User: The target is a CatB-related O-acetyltransferase from Enterocloster lavalensis: MNNDTVPYGKVTIGNDVWIGQYAVILPSCKHIGDGAVIGAGSIVTKDVPDYAVVVGNPAKIRKYRYTEEQIQQIKATRWWDWDVEYLKKNASALSDLELLLALSSQKHPE

The starting binder is a nanobody: EVQLVESGGGLVQPGGSLRLSCAASGFILSLADMAWFRQAPGKEREGVSGIDLRSGSTYYADSVKGRFTISSDNAKNTVYLQMNSLRPEDTAVYYCARMMFVDEDGINAQDAAYWGKGTLVTVSS

The two are predicted to dock like this:
């Protein structure tokens, strides 16, 4: 005998996500992508793509933080898997794409 | 570390001009969203101008359109605010900010990631 479990909302939030003050994430949003920015006071009603900036009620994509090529380069670094202490020592790389890519091409602890 | 250092404030007569500078360090300016805010005594901090340096897209508050120009010199890692035809109501502490984003329809202080310490502009006869 099997009982169905009533589904409830879950949201997965990627790496390096910025969620603005007073933002609301509704259950219809299942995923907020890596590097997404949710503007202050925004009402998120659906999934947010990687590196998208969403603003408003309902929140809509206003722009992307990086070009598609840059996004693929950032994702290839897998910086979110790097050793936490190494990231702390190199925290400026998370705001400096050129440095992040340089560090990624070096041998680093994970 | 991210640092923003404003300069160029001072006392100027109505109708005069000033150029504010924001020297940035700790990030690549040409890939950033940057803005100027100001706060007059007894008032809320308000957005003045913003720029998405990747695209060149800009924002100006209605009160400053045609008088103020935001620009950058990426080689010097510096953002500027050229202020012309200054009025007494432009008197404020002006702040440089690195924004999470700049929207050409408006900027919100709550979307700023980093702030400078500010530079005082006084417009008085």
């Amino acid at each position: 005998m099997n009982n169905d479990t009533v589904p409830y909302g879950k949201v997965t939030i990627g790496n390096d996500v910025w969620i603005g003050q007073y933002a609301v994430i509704l259950p219809s949003c299942k995923h907020i992508g890596d590097g997404a920015v949710i503007g202050a006071g925004s009402i998120v009603t659906k999934d947010v793509p990687d590196y998208a900036v969403v603003v408003g009620n309902p929140a809509k994509i206003r722009k992307y933080r990086y070009t598609e090529e840059q996004i693929q380069q950032i994702k290839a670094t897998r910086w979110w898997d790097w050793d936490v202490e190494y990231l702390k020592k190199n925290a400026s790389a998370l705001s400096d794409l050129e440095l992040l890519l340089a560090l990624s091409s070096q041998k680093h602890p994970e | 570390e991210v640092q923003l250092v404003e300069s160029g404030g001072g006392l100027v007569q109505p109708g005069g001009s000033l150029r504010l500078s924001c020297a940035a360090s700790g990030f690549i300016l040409s890939l950033a969203d940057m803005a100027w805010f100001r706060q007059a005594p007894g008032k809320e901090r308000e957005g003045v101008s913003g720029i998405d340096l990747r695209s060149g897209s800009t924002y100006y508050a209605d009160s400053v359109k045609g008088r103020f120009t935001i620009s950058s010199d990426n080689a010097k890692n510096t953002v500027y605010l050229q202020m012309n035809s200054l009025r007494p109501e432009d008197t404020a502490v002006y702040y440089c900010a690195r924004m999470m984003f700049v929207d050409e329809d408006g900027i919100n202080a709550q979307d700023a990631a980093y702030w400078g310490k500010g530079t005082l502009v006084t417009v008085s006869s």

Where do they meet?

Reply: Numbering each chain sequentially, binder M100 and F101 cover a hydrophobic patch formed by target W18, V37, G39, V53 and V55. Binder D33 and D52 form salt bridges with target K63, as binder D103 and D105 do with target R62. All structures and binding effects here are computed, not measured, and may be mistaken.

User: Do D to E at position 52, R to L at 54, Q to R at 110 and D to I at 111 make the binder less effective?

Reply: Yes, it is predicted to be less effective. The original residues contact target K63, Y64, R65, Q21, W18 and A40. The mutant cannot be placed reliably, so the cause is unclear.

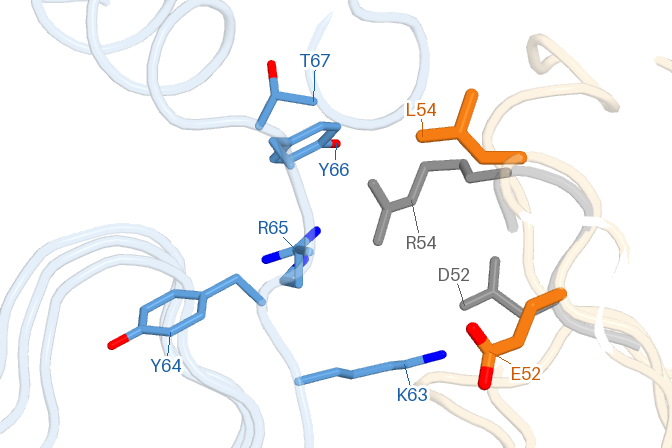
R to L at 54 and D to E at 52, overlaid on the parent's pose, with old side chains gray, new ones orange and target residues K63 to T67 blue. Here and below, any dashes link polar atoms that lie close in one sampled model; only those that persist from model to model count as bonds in the text.

User: Does D to Y at position 105 gain or lose affinity?

Reply: Neither; predicted affinity is conserved, and the parent sequence stays. Tyrosine lies against target R62, perhaps compensating for the lost salt bridge.

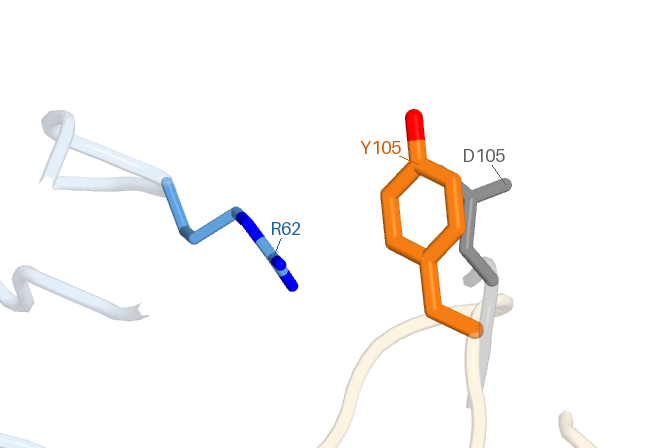
D to Y at 105, beside target R62.

User: How does D to R at position 103 compare with the parent sequence?

Reply: It falls short in the prediction. No dependable pose emerges, but replacing a salt bridge to target R62 with a like charge plausibly causes repulsion.

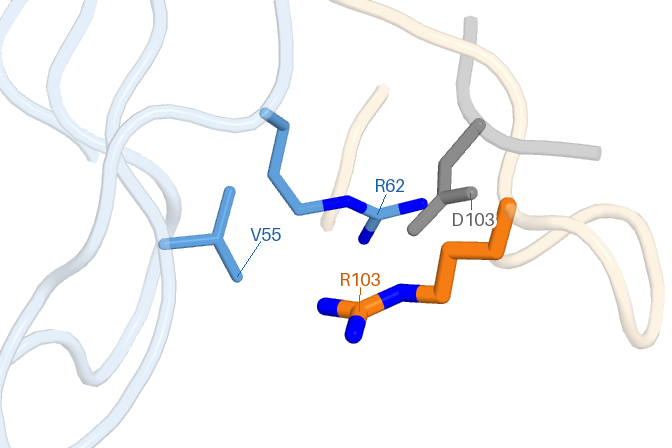
D to R at 103, with target V55 and R62.

User: Do R to E at position 54, D to N at 105, N to T at 108 and Q to F at 110 improve affinity?

Reply: No, predicted affinity drops. Hydrogen bonds to target Y64, R65 and Q21 and a salt bridge to R62 are at stake, but the mutant's contacts are uncertain.

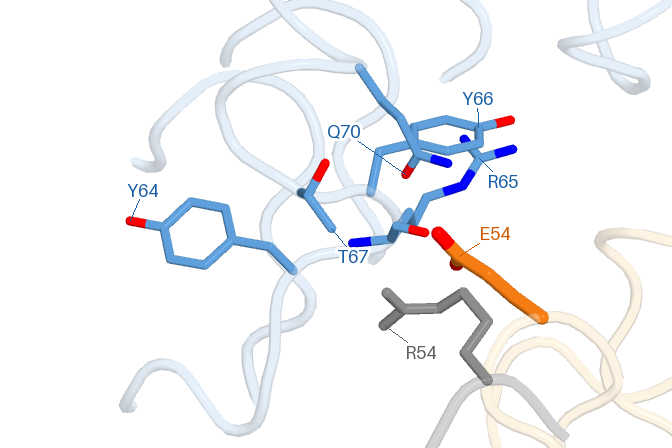
R to E at 54, near target Y64, R65 and Y66.

User: Do D to G at position 52, R to K at 54, Q to L at 110 and D to R at 111 weaken binding?

Reply: Yes, modelled binding is weaker. The acids that meet target K63 and A40 are gone, though without a trustworthy pose or separate mutants, no one substitution takes the blame.

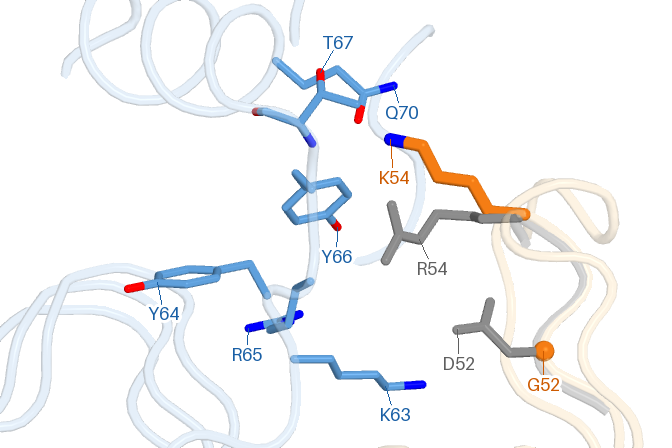
R to K at 54 and D to G at 52, overlaid on the parent's pose near target K63 to T67.

User: Explain whether Q to L at position 110 alone gains or loses affinity.

Reply: It gains predicted affinity and becomes the parent sequence. Glutamine's hydrogen bond to target Q21 gives way to leucine packing against Y22 and A40, suggesting that burying nonpolar surface is worth more here.

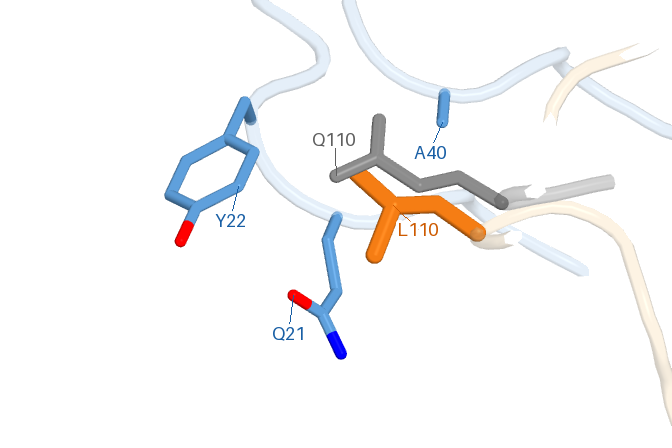
Q to L at 110, among target Q21, Y22 and A40.

User: How does R to I at position 98 compare?

Reply: It is expected to fall short of the parent sequence. Arginine grazes target S95, whereas isoleucine grazes W18 and the binder shifts. Such faint contacts explain little; arginine may help position the binding loop.

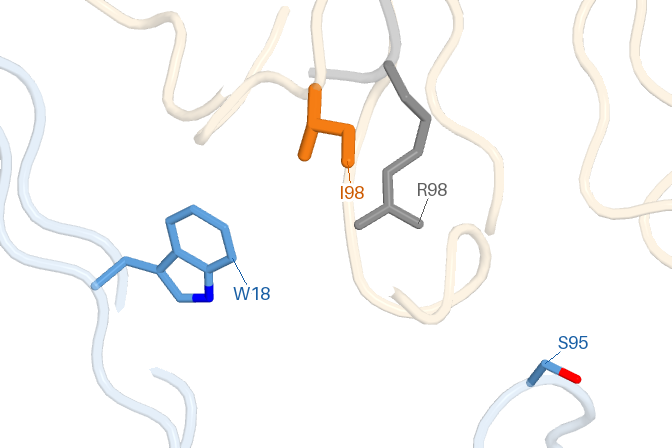
R to I at 98, with target W18 and S95.

User: Tell me whether I to V at position 28, E to D at 104, D to T at 105 and D to N at 111 improve affinity.

Reply: No, computed affinity drops. Residue 28 moves from target D96 to E98, and the salt bridge to target R62 passes from 105 to 104. Binder N111 keeps the hydrogen bond to target A40, and binder A113 reaches target W18. These exchanges don't clearly explain the drop.

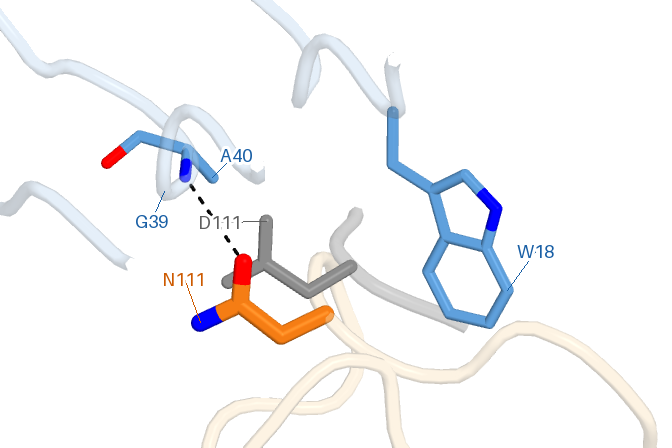
D to N at 111, with target W18, G39 and A40.

User: Do R to K at position 54 and M to Y at 100 make the binder less effective?

Reply: No, it is predicted to be more effective, and both enter the parent sequence. Lysine keeps the hydrogen bond to target R65's backbone, loses that to Y64, meets Y66 and avoids arginine's closeness to positive K63. Tyrosine gives up target V37 but adds a hydrogen bond to W18. Either substitution could be responsible.

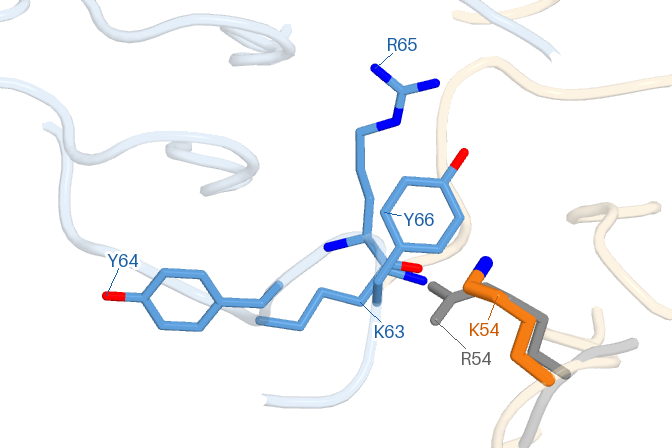
R to K at 54, beside target K63 to Y66.

User: Do Y to M at position 100 and L to Q at 110 gain or lose affinity?

Reply: They lose predicted affinity. Methionine lacks the hydrogen bond to target W18, and glutamine trades packing against target Y22 and A40 for its Q21 bond, consistent with leucine's earlier advantage.

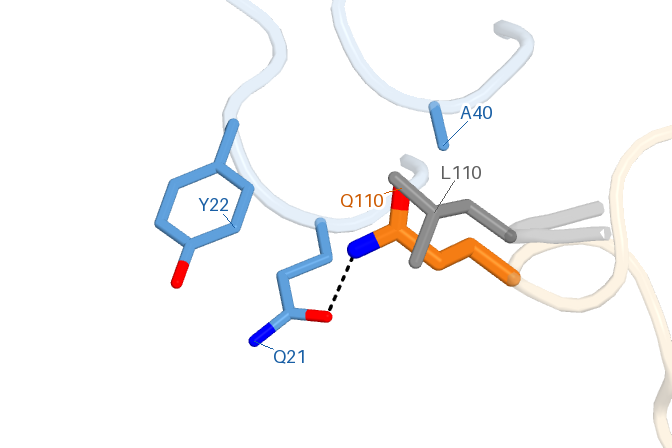
L to Q at 110, among target Q21, Y22 and A40.

User: How does K to M at position 54 with Y to L at 100 compare?

Reply: It falls far short in the prediction. The new side chains still touch target Y66 and W18, but hydrogen bonds to R65 and W18 disappear, as does binder D111's packing against target W18. Those losses may add up.

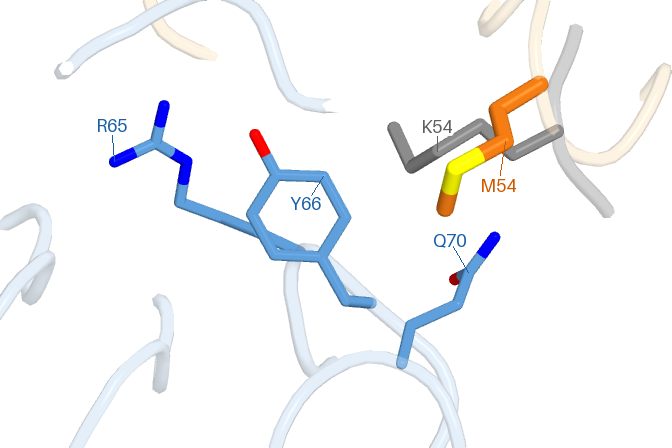
K to M at 54, near target R65, Y66 and Q70.

User: Do Y to Q at position 100, D to Y at 103, D to I at 105 and L to I at 110 improve affinity?

Reply: No, predicted affinity drops sharply. Binder I110 still covers target Y22 and A40, and binder Y103 rests against target V55 and R62. Losing both R62 salt bridges and the W18 hydrogen bond probably outweighs that packing.

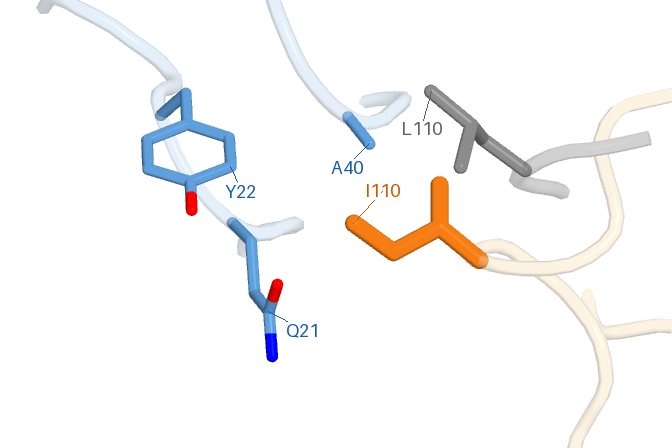
L to I at 110, among target Q21, Y22 and A40.

User: Does K to Y at position 54 weaken binding?

Reply: Yes, modelled binding is much weaker. Lysine fits against target R65 and Y66, where a rigid ring may not, though the mutant has no reliable pose to confirm this.

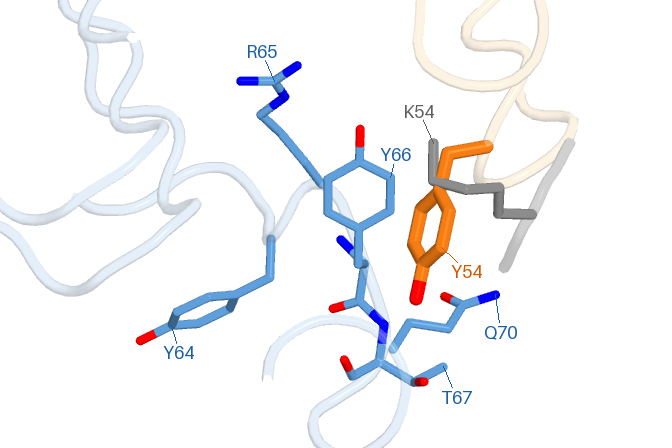
K to Y at 54, near target Y64, R65 and Y66.

User: Do D to E at position 33 and Y to R at 100 gain or lose affinity?

Reply: Neither; expected affinity holds, and the parent sequence stays. Glutamate preserves the salt bridge to target K63. Arginine leans on target W18 without tyrosine's hydrogen bond, suggesting that bond is dispensable.

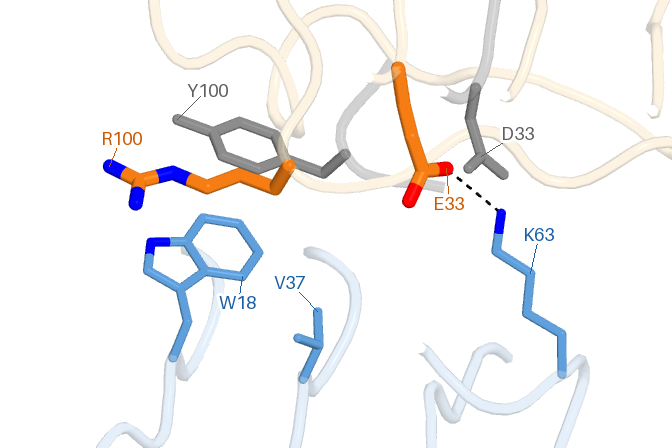
Y to R at 100 and D to E at 33, with target W18, V37 and K63.

User: How does a mutant with Y to F at position 100, D to L at 103, G to Y at 106 and A to Q at 113 compare?

Reply: It is predicted to outperform the parent sequence, and replaces it. Phenylalanine stays against target W18, leucine swaps a salt bridge for packing along target R62 and K63, and tyrosine adds a contact with target V55. Glutamine makes no lasting contact. Extra nonpolar burial may explain the gain, but no substitution is isolated.

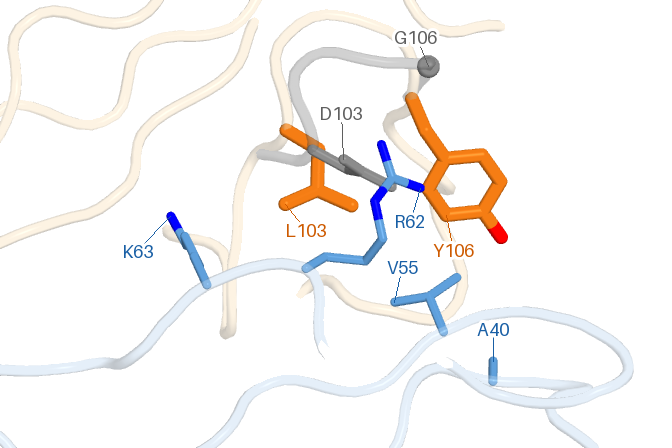
D to L at 103 and G to Y at 106, with target V55, R62 and K63.

User: Do F to M at position 100 and F to Y at 101 improve affinity?

Reply: No, predicted affinity is steady, and neither is kept. Methionine touches target W18 and V37, while tyrosine covers the same patch as binder F101. Binder D111 trades packing against target W18 for a hydrogen bond to it and contacts with G39 and A40.

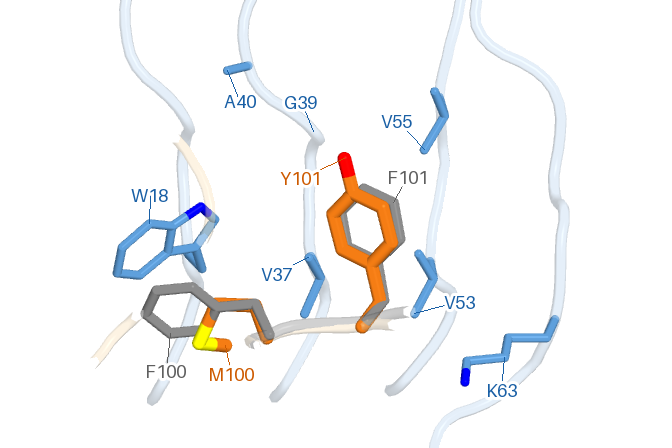
F to M at 100 and F to Y at 101, with target W18, V37, V53 and V55.

User: Do D to Y at position 52 and L to A at 110 make the binder less effective?

Reply: Yes, far less effective in the prediction. Tyrosine forfeits the salt bridge to target K63, and alanine seems too short to replace leucine against target Y22 and A40.

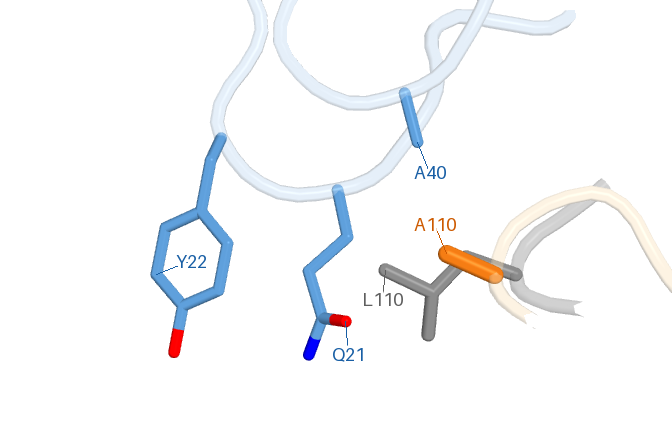
L to A at 110, among target Q21, Y22 and A40.

User: Do D to Q at position 33, F to W at 100, V to Q at 102 and L to Q at 103 gain or lose affinity?

Reply: They lose much predicted affinity. A salt bridge to target K63 is removed, and residues meeting target W18, R62 and K63 change. The pose is too uncertain to say more.

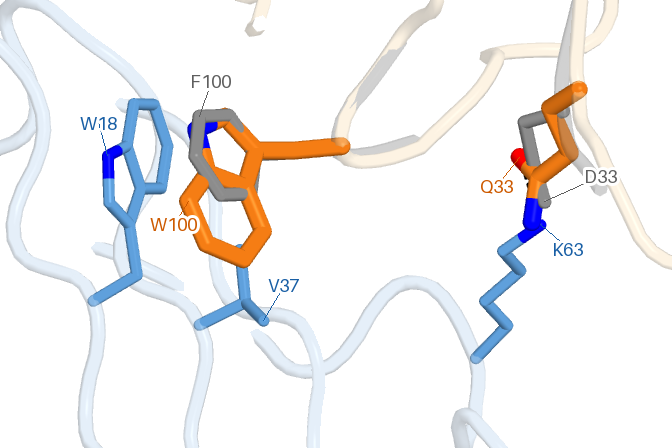
F to W at 100 and D to Q at 33, with target W18, V37 and K63.

User: How does M to I at position 34 compare?

Reply: It closely matches the parent sequence in predicted affinity and is not kept. Neither side chain makes steady contact with the target.

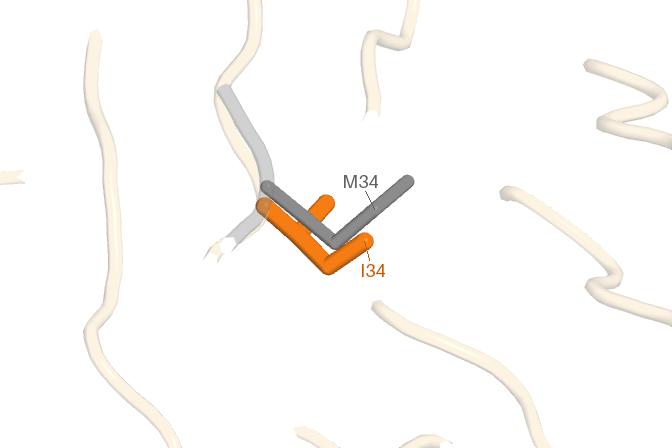
M to I at binder position 34.

User: Which design is best overall?

Reply: The one carrying K54, F100, L103, Y106, L110 and Q113: EVQLVESGGGLVQPGGSLRLSCAASGFILSLADMAWFRQAPGKEREGVSGIDLKSGSTYYADSVKGRFTISSDNAKNTVYLQMNSLRPEDTAVYYCARMFFVLEDYINALDAQYWGKGTLVTVSS

It is predicted to bind far better than the start, with moderate confidence in its interface.

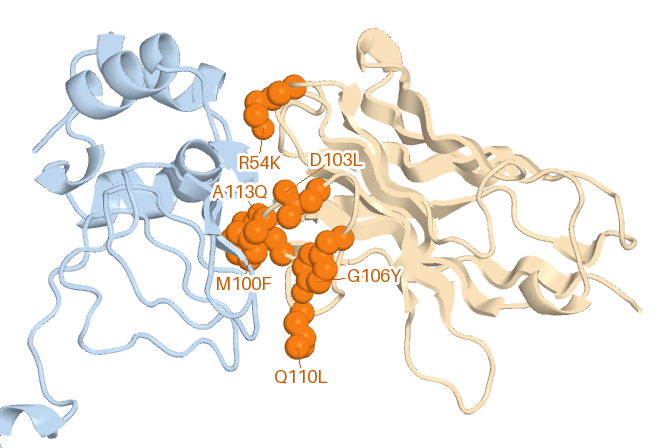
The final complex, target pale blue and binder pale orange, with side chains that differ from the start as orange spheres.

User: What does this target want from a binder?

Reply: The predictions favor nonpolar packing flanked by acids. That means aromatic or methionine side chains at 100 and an aromatic at 101 over target W18 and the nearby valines, though arginine at 100 is tolerated in one pairing and tryptophan appears only in a much poorer mutant. Leucine at 110, against target Y22 and A40, is the one gain shown alone; binder L103 and Y106 belong to a favorable combination.

They also favor acids at 33 and 52 facing target K63, which bonds to binder V102's backbone too, and keeping at least one acid beside target R62. Lysine or arginine suits 54, although it has no clear contact in the final model. They disfavor tyrosine at 54, arginine at 103 and isoleucine at 98, and, on evidence from combined substitutions only, shrinking binder L110 or replacing binder D52 or D111.